Mutating a minibinder against bacterial RNA polymerase sigma 70

The target was bacterial RNA polymerase sigma 70, with this sequence: MQQAQLDLLVLAMQGGDRRAFSLLYQHYHRDLRRFAAYLLANPAVAEDLVQNVWLKVSQRIGRLNDPAVFTSWLYRAVRWEVLDYQKQVASQKQQPIDDAELIAASGPDYTQQHAANSDLAKAMAQLAVDERLVLQLHYLHELELSQIALILEIPTGTVKSRLHRARQQLQQQLQAQ

The starting minibinder was: MTKKEREELREALKQMKKSPKGRKKWDDFLEEGGELVMEYAKAEKSKKARKEFIKKLRGLKKK

In silico complex, binder last:
Amino acid sequence: MQQAQLDLLVLAMQGGDRRAFSLLYQHYHRDLRRFAAYLLANPAVAEDLVQNVWLKVSQRIGRLNDPAVFTSWLYRAVRWEVLDYQKQVASQKQQPIDDAELIAASGPDYTQQHAANSDLAKAMAQLAVDERLVLQLHYLHELELSQIALILEIPTGTVKSRLHRARQQLQQQLQAQ
Amino acid sequence: MTKKEREELREALKQMKKSPKGRKKWDDFLEEGGELVMEYAKAEKSKKARKEFIKKLRGLKKK
């Protein structure tokens, strides 16, 4: 789907068009679930959390000034929804949680979830968690560096350096095959 | 595009859907993207194209 098409749907959703909302939902929902599931220690709750995100987005879409940042805004809302959920779980167990604990708990080992004997899965497992996250957002979700910076609330330079290190490490490990 | 221009465009889109021709053009966009996608893409790049696009949408309301 073209960016111009997405921007026009966002403008229409801001104007109350329910069909535009439905098309945006159909376009993003699967990828948002995958992102939420990646962040979660228990991916079974991903659907419920992403549904909550859509409810909040429908109430807050009028605050978005530029439709071009909708994707980043939406992914960031998913990240915060997961963080809030993990805080609730930690409060029931009386444990504090932050972004570093969230990333570590959600999928510290790409290899464990995918059971891969593939060279790529082994190489991914050796990356730092924050490097795996930017790599996944960039290559799996096809997001630009500036979008990833907005989603993770870090400088674009930090995204760039994490991605650079992740690529270098993958190249070295895959070349050793 | 400025916030004011976006607001003007949102209103023009809303009003054009009140006529049979405008509603059909909107329904075609929702199903297949169509001409509205190309017109919006031009409107993002040029103030002249933006004004022309809004004028077209307002013309659809009148028909």

Every structure and binding outcome described here was computed rather than measured.

The first step changed the binder's glutamate 44 to lysine. Glu44, on the third helix, sat near the like-charged Asp7 of the target. With this mutation, predicted binding improved, and the variant became the parent for what followed. Lys44 formed a salt bridge with Asp7, and the binder's Leu36 gained contact with target Leu8. Turning a repulsion into an attraction was the likely benefit.

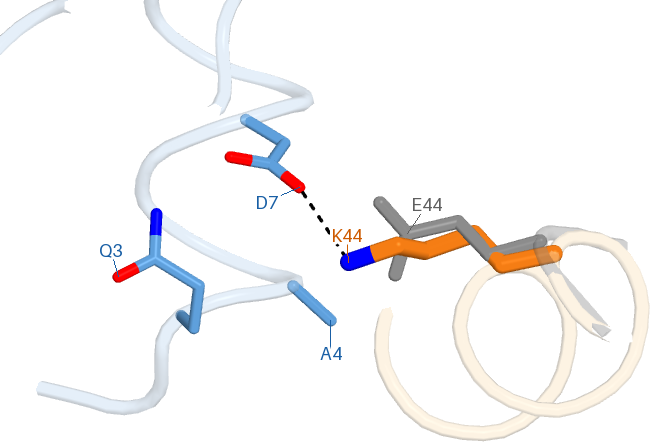
Glutamate 44 to lysine near target Gln3, Ala4 and Asp7, with the old side chain gray, the new one orange and target residues blue. These views use one predicted model apiece and draw its polar contacts as dashes; some don't hold up in repeat predictions, and the text doesn't count them.

The second step changed arginine 10 to tyrosine, glycine 33 to histidine and lysine 44 to tyrosine. Arg10 lay against target Leu11 and Gln14, Gly33 grazed target Gln5 from a loop, and Lys44 paired with target Asp7. The variant likely ranked far below the parent as a binder. It could not be placed reliably on the target. Tyrosine cannot keep the salt bridge, though any of the mutations could have contributed.

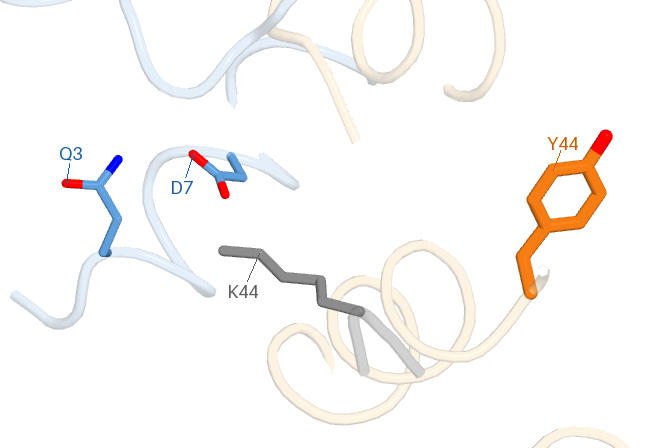
Lysine 44 to tyrosine, laid onto the parent's pose, near target Gln3 and Asp7.

Next came leucine 30 to alanine, leucine 36 to valine and alanine 41 to glutamine. Leu30 rested against target Arg19 and Leu23, Leu36 met target Leu8, and Ala41 just reached target Ala4. Set against the parent, the variant's predicted binding was far inferior. Gln41 touched Ala4 and hydrogen-bonded to target Gln2, but Ala30 and Val36 made only glancing contacts. The lost hydrophobic packing probably outweighed the new bond.

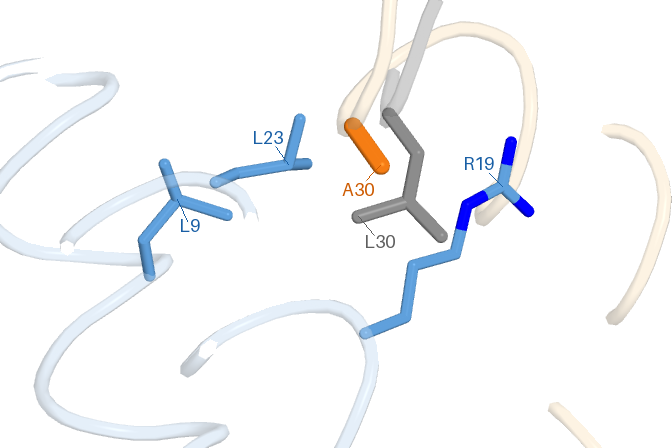
Leucine 30 to alanine beside target Leu9, Arg19 and Leu23.

The fourth step combined arginine 10 to methionine, leucine 30 to tryptophan and valine 37 to serine. On the target, Arg10 touched Leu11 and Gln14, Leu30 touched Arg19 and Leu23, and Val37 touched Ala4 and Gln5. With these introduced, modelled binding weakened sharply. No dependable complex emerged. Crowding by the tryptophan and lost packing at the serine were both plausible, but could not be separated.

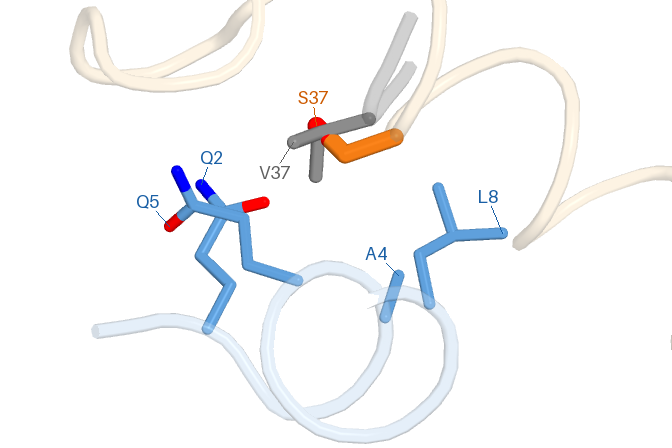
Valine 37 to serine among target Gln2, Ala4, Gln5 and Leu8.

The fifth step changed arginine 6 to isoleucine, lysine 17 to arginine and alanine 41 to isoleucine. Arg6 contacted target Leu11 and Asn65, hydrogen-bonding to the latter's backbone, while Lys17 paired with target Asp17 and Ala41 brushed target Ala4. The variant likely ranked alongside the parent, which was retained. Ile6 lay along the target's Asn65, Asp66 and Pro67 loop, Arg17 kept the salt bridge and reached target Ala12, and Ile41 met Ala4. Added packing may have offset the lost backbone bond.

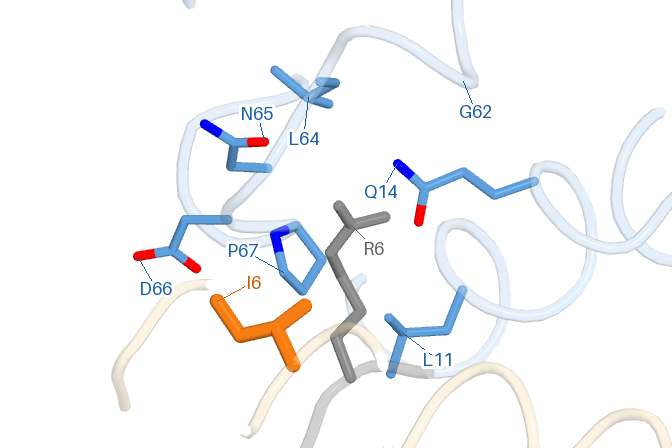
Arginine 6 to isoleucine near target Leu11, Asn65, Asp66 and Pro67.

The sixth step was aspartate 27 to asparagine alone. Asp27, on the second helix, made only marginal contact with target Arg19. Predicted binding was indistinguishable from that of the parent, which stayed. Asn27 hydrogen-bonded to Arg19, while the binder's Leu36 lost target Leu8. The negative charge here apparently contributed little.

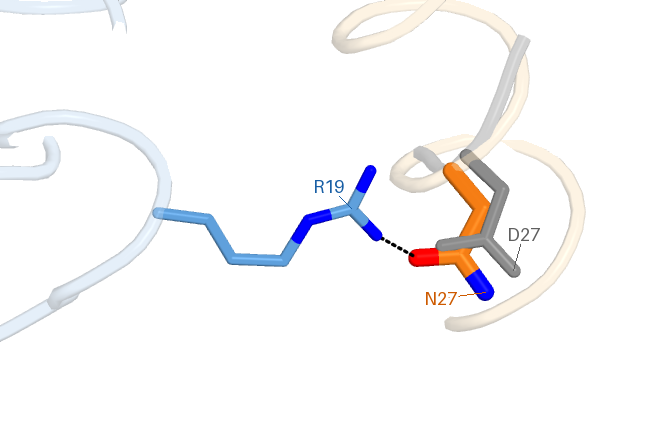
Aspartate 27 to asparagine beside target Arg19.

The seventh step changed leucine 30 to valine, at the contact with target Arg19 and Leu23. This weakened predicted binding. Val30 still reached both residues, and the binder's Leu13 gained target Leu11, but its Trp26 lost a hydrogen bond to target Asp17 and its Leu36 lost target Leu8. The shorter, beta-branched side chain, also less suited to a helix, may have shifted how the binder sat.

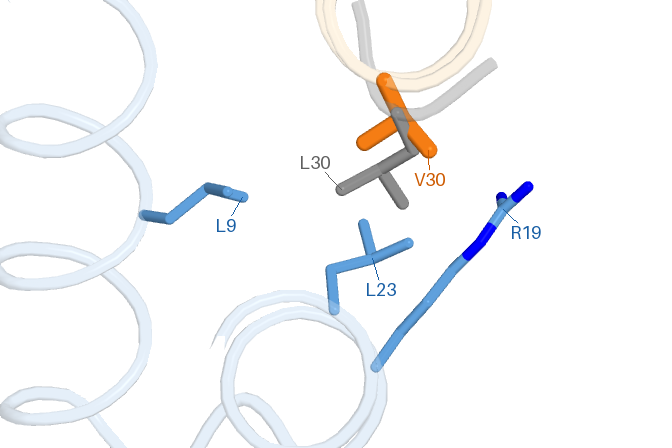
Leucine 30 to valine beside target Leu9, Arg19 and Leu23.

The eighth step paired arginine 6 to lysine with tyrosine 40 to methionine. Arg6 met target Leu11 and Asn65, and Tyr40 spread across target Ala4, Asp7, Leu8 and Leu11. The variant likely ranked far below the parent. Its position on the target was uncertain. Since position 6 had accepted isoleucine, I suspected the loss of the broad aromatic ring, although neither mutation was tested alone.

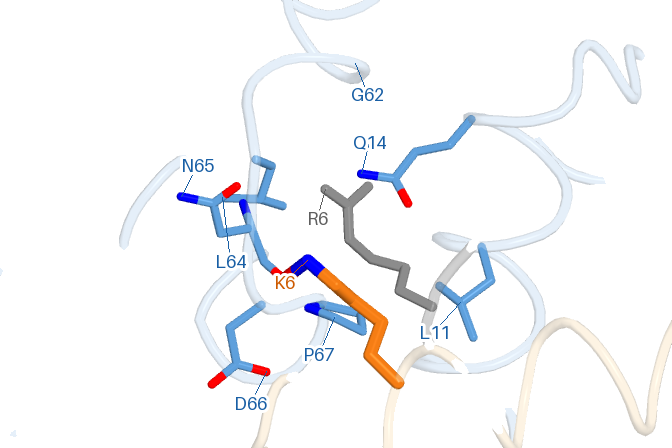
Arginine 6 to lysine near target Leu11, Asn65, Asp66 and Pro67.

Then came phenylalanine 29 to tryptophan with alanine 41 to methionine. Phe29 nestled among target Gln5, Leu8 and Leu9, whereas Ala41 hardly reached target Ala4. Compared with the parent, computed binding was far inferior. The prediction settled on no trustworthy arrangement. Position 41 had already tolerated the larger isoleucine, so a poor fit of the tryptophan seemed the likelier cause, without being proven.

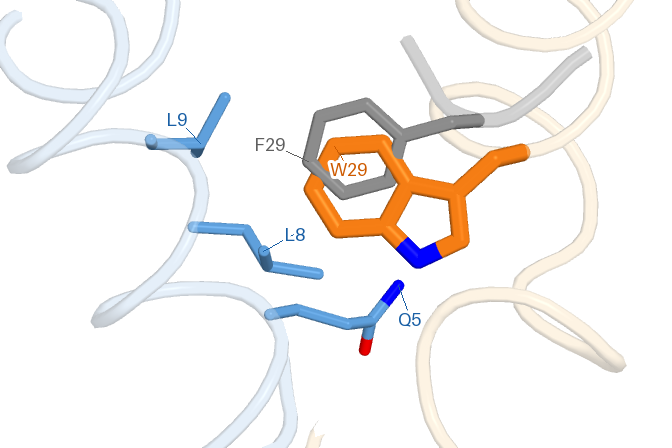
Phenylalanine 29 to tryptophan among target Gln5, Leu8 and Leu9.

The tenth step changed only the binder's leucine 9 to arginine. This leucine, on the first helix, leaned on target Leu11. Once arginine was introduced, predicted binding fell steeply. No convincing bound structure remained. A long, charged side chain probably could not be accommodated in this hydrophobic contact, and it may also have disturbed the binder's own packing.

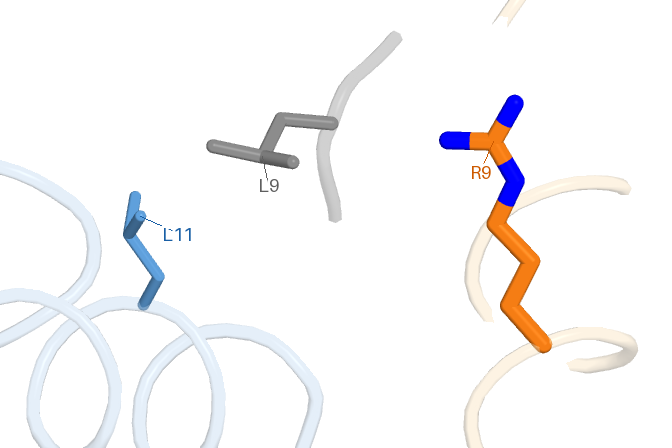
Leucine 9 to arginine, laid onto the parent's pose, beside target Leu11.

The eleventh step changed arginine 6 to methionine and arginine 10 to valine. Both arginines touched target Leu11, with Arg6 also bonding to the target's Asn65 backbone and Arg10 meeting its Gln14. The variant likely ranked above the parent as a binder, and replaced it. Met6 stretched across target Leu11, Gln14, Leu64, Asn65, Asp66 and Pro67, while Val10 kept Leu11 and Gln14. The binder's Met1, Lys3 and Leu13 picked up target Pro67, Asn65 and Leu11, respectively. Together, the nonpolar pair seemed to seat the first helix more closely.

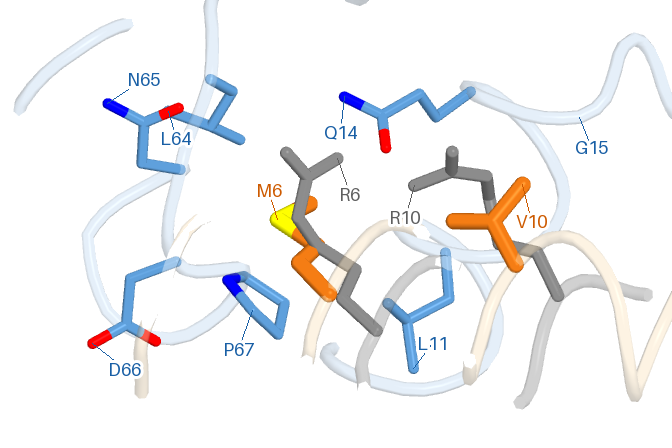
Arginine 6 to methionine and arginine 10 to valine near target Leu11, Gln14 and the loop from Leu64 to Pro67.

The twelfth step made phenylalanine 29 to leucine and phenylalanine 53 to leucine. Phe29 contacted target Gln5, Leu8 and Leu9, and Phe53, on the fourth helix, skimmed Leu8. Against the new parent, predicted binding was far inferior. The variant found no reliable placement. Removing both rings may have left target Leu8 poorly covered or loosened the binder's core.

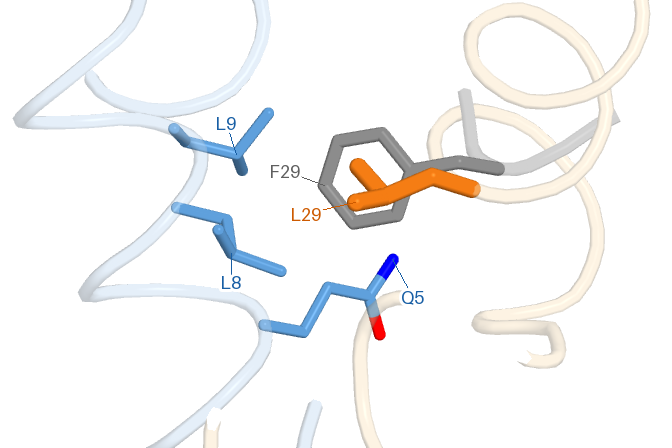
Phenylalanine 29 to leucine among target Gln5, Leu8 and Leu9.

The thirteenth step combined aspartate 27 to asparagine, methionine 38 to proline and alanine 49 to glycine. Asp27 grazed target Arg19, and the other two had no persistent target contact. With these introduced, predicted binding improved, and all three were carried forward. Asn27 still only grazed Arg19, and Pro38 and Gly49 stayed clear of the target. The binder's Phe53 settled against target Leu8, while its Tyr40 lost target Leu11. These contacts did not explain the gain. The asparagine alone had been neutral earlier, so a subtle repositioning of the helices was one possibility.

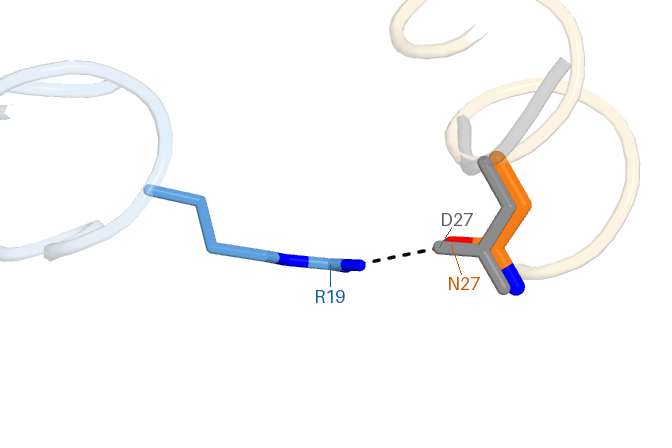
Aspartate 27 to asparagine beside target Arg19.

The fourteenth step paired methionine 16 to alanine with leucine 30 to valine. Met16 had no regular target contact, and Leu30 lay against target Arg19. The variant likely ranked far below the parent. No credible complex was predicted. Valine 30 had already been unfavorable alone, and trimming Met16 may have added a cost within the binder's fold.

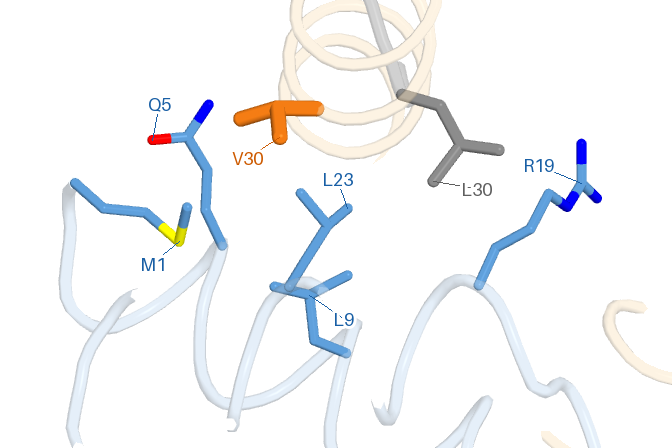
Leucine 30 to valine near target Gln5, Leu9, Arg19 and Leu23.

Next were leucine 30 to phenylalanine and glutamate 32 to methionine. Leu30 met target Arg19, and Glu32, in a loop, brushed target Gln5. Set against the parent, the variant's modelled binding was inferior. Phe30 reached target Leu9, Arg19, Ala20 and Leu23, Met32 made no lasting contact, and the binder's Met1 gained a backbone hydrogen bond to target Asp66. The wider contacts did not account for the decline, and either mutation could have caused it.

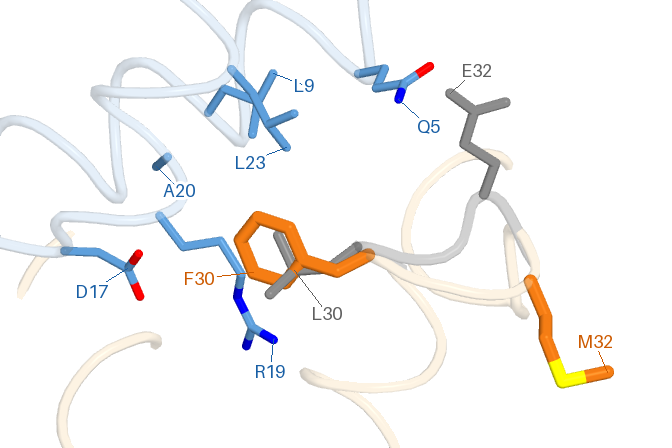
Leucine 30 to phenylalanine and glutamate 32 to methionine near target Gln5, Leu9, Arg19, Ala20 and Leu23.

The sixteenth step joined leucine 9 to arginine with valine 37 to threonine. The binder's Leu9 touched target Leu11, and its Val37 touched target Gln5. Together these greatly weakened predicted binding. The bound position was again unresolved. The arginine had done as much alone in an earlier parent, so it was probably sufficient here.

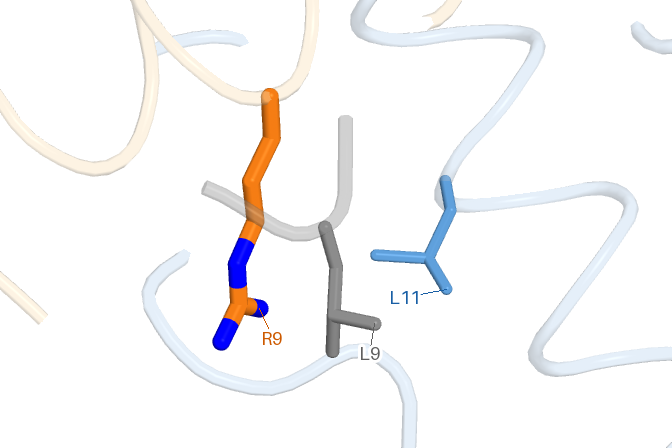
Leucine 9 to arginine, laid onto the parent's pose, beside target Leu11.

The seventeenth step changed glutamate 39 to aspartate and serine 46 to threonine. Neither residue consistently touched the target. The variant likely ranked level with the parent, which was kept. The replacements also stayed off the interface, so such conservative changes presumably had little to act on.

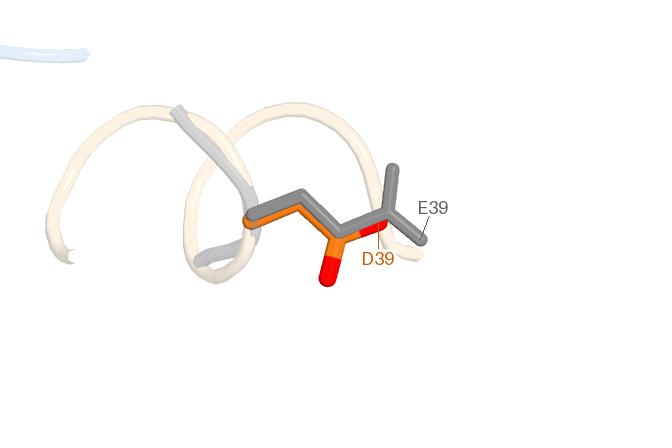
Glutamate 39 to aspartate, with no target residue close enough to be drawn.

The eighteenth step changed methionine 6 to leucine, valine 10 to asparagine and glutamate 32 to threonine. On the target, Met6 spanned Leu11 and the loop from Leu64 to Pro67, Val10 met Leu11 and Gln14, and Glu32 skimmed Gln5. Predicted binding was inferior to the parent's. Leu6 kept only Asn65, Asn10 hydrogen-bonded to Gln14 but left Leu11, and Thr32 made no steady contact. The binder's Met1 and Lys3 also lost the target loop, suggesting that the start of the first helix had loosened.

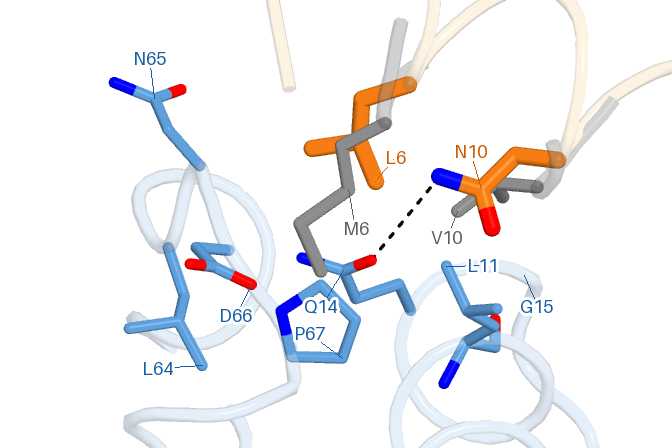
Methionine 6 to leucine and valine 10 to asparagine near target Leu11, Gln14 and the loop from Leu64 to Pro67.

The best design was thus the one from the thirteenth step, with Met6, Val10, Asn27, Pro38, Lys44 and Gly49 as its mutations. It had a confidently modelled interface and was predicted to bind far better than the starting design.

Its sequence was: MTKKEMEELVEALKQMKKSPKGRKKWNDFLEEGGELVPEYAKAKKSKKGRKEFIKKLRGLKKK

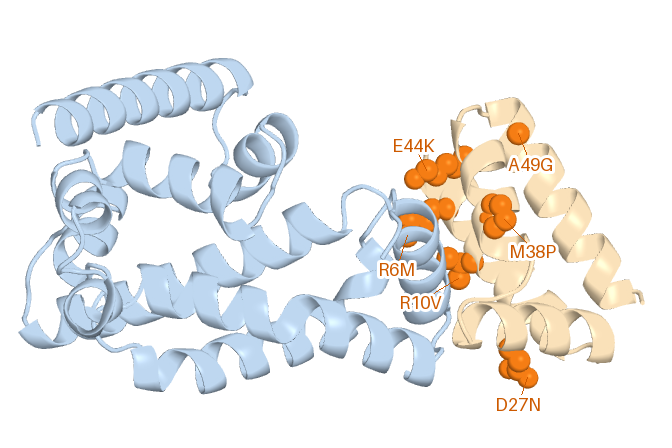
The final complex, with the target pale blue, the binder pale orange and the side chains that differ from the start as orange spheres.

Overall, the predictions favored a well-fitted hydrophobic cover over target Leu8, Leu9 and Leu11. The binder supplied it with aliphatic side chains at Leu9, Leu13 and Leu36 and aromatic rings at Phe29, Tyr40 and Phe53, with Val37 alongside on target Gln5. They also favored methionine at binder position 6, reaching the target's Leu64 to Pro67 loop, paired with valine at 10. Around this patch, the preferred design placed positive charges at binder positions 44 and 17, facing target Asp7 and Asp17, with its Trp26 also bonding to Asp17 and its Leu30 against target Arg19.

The predictions most clearly disfavored arginine at binder position 9, glutamate at 44 and valine at 30. Every variant that replaced the binder's Leu30, Phe29 or Tyr40 fared worse, though mostly with other mutations present. Extra contacts or a new hydrogen bond were no guarantee of better predicted binding.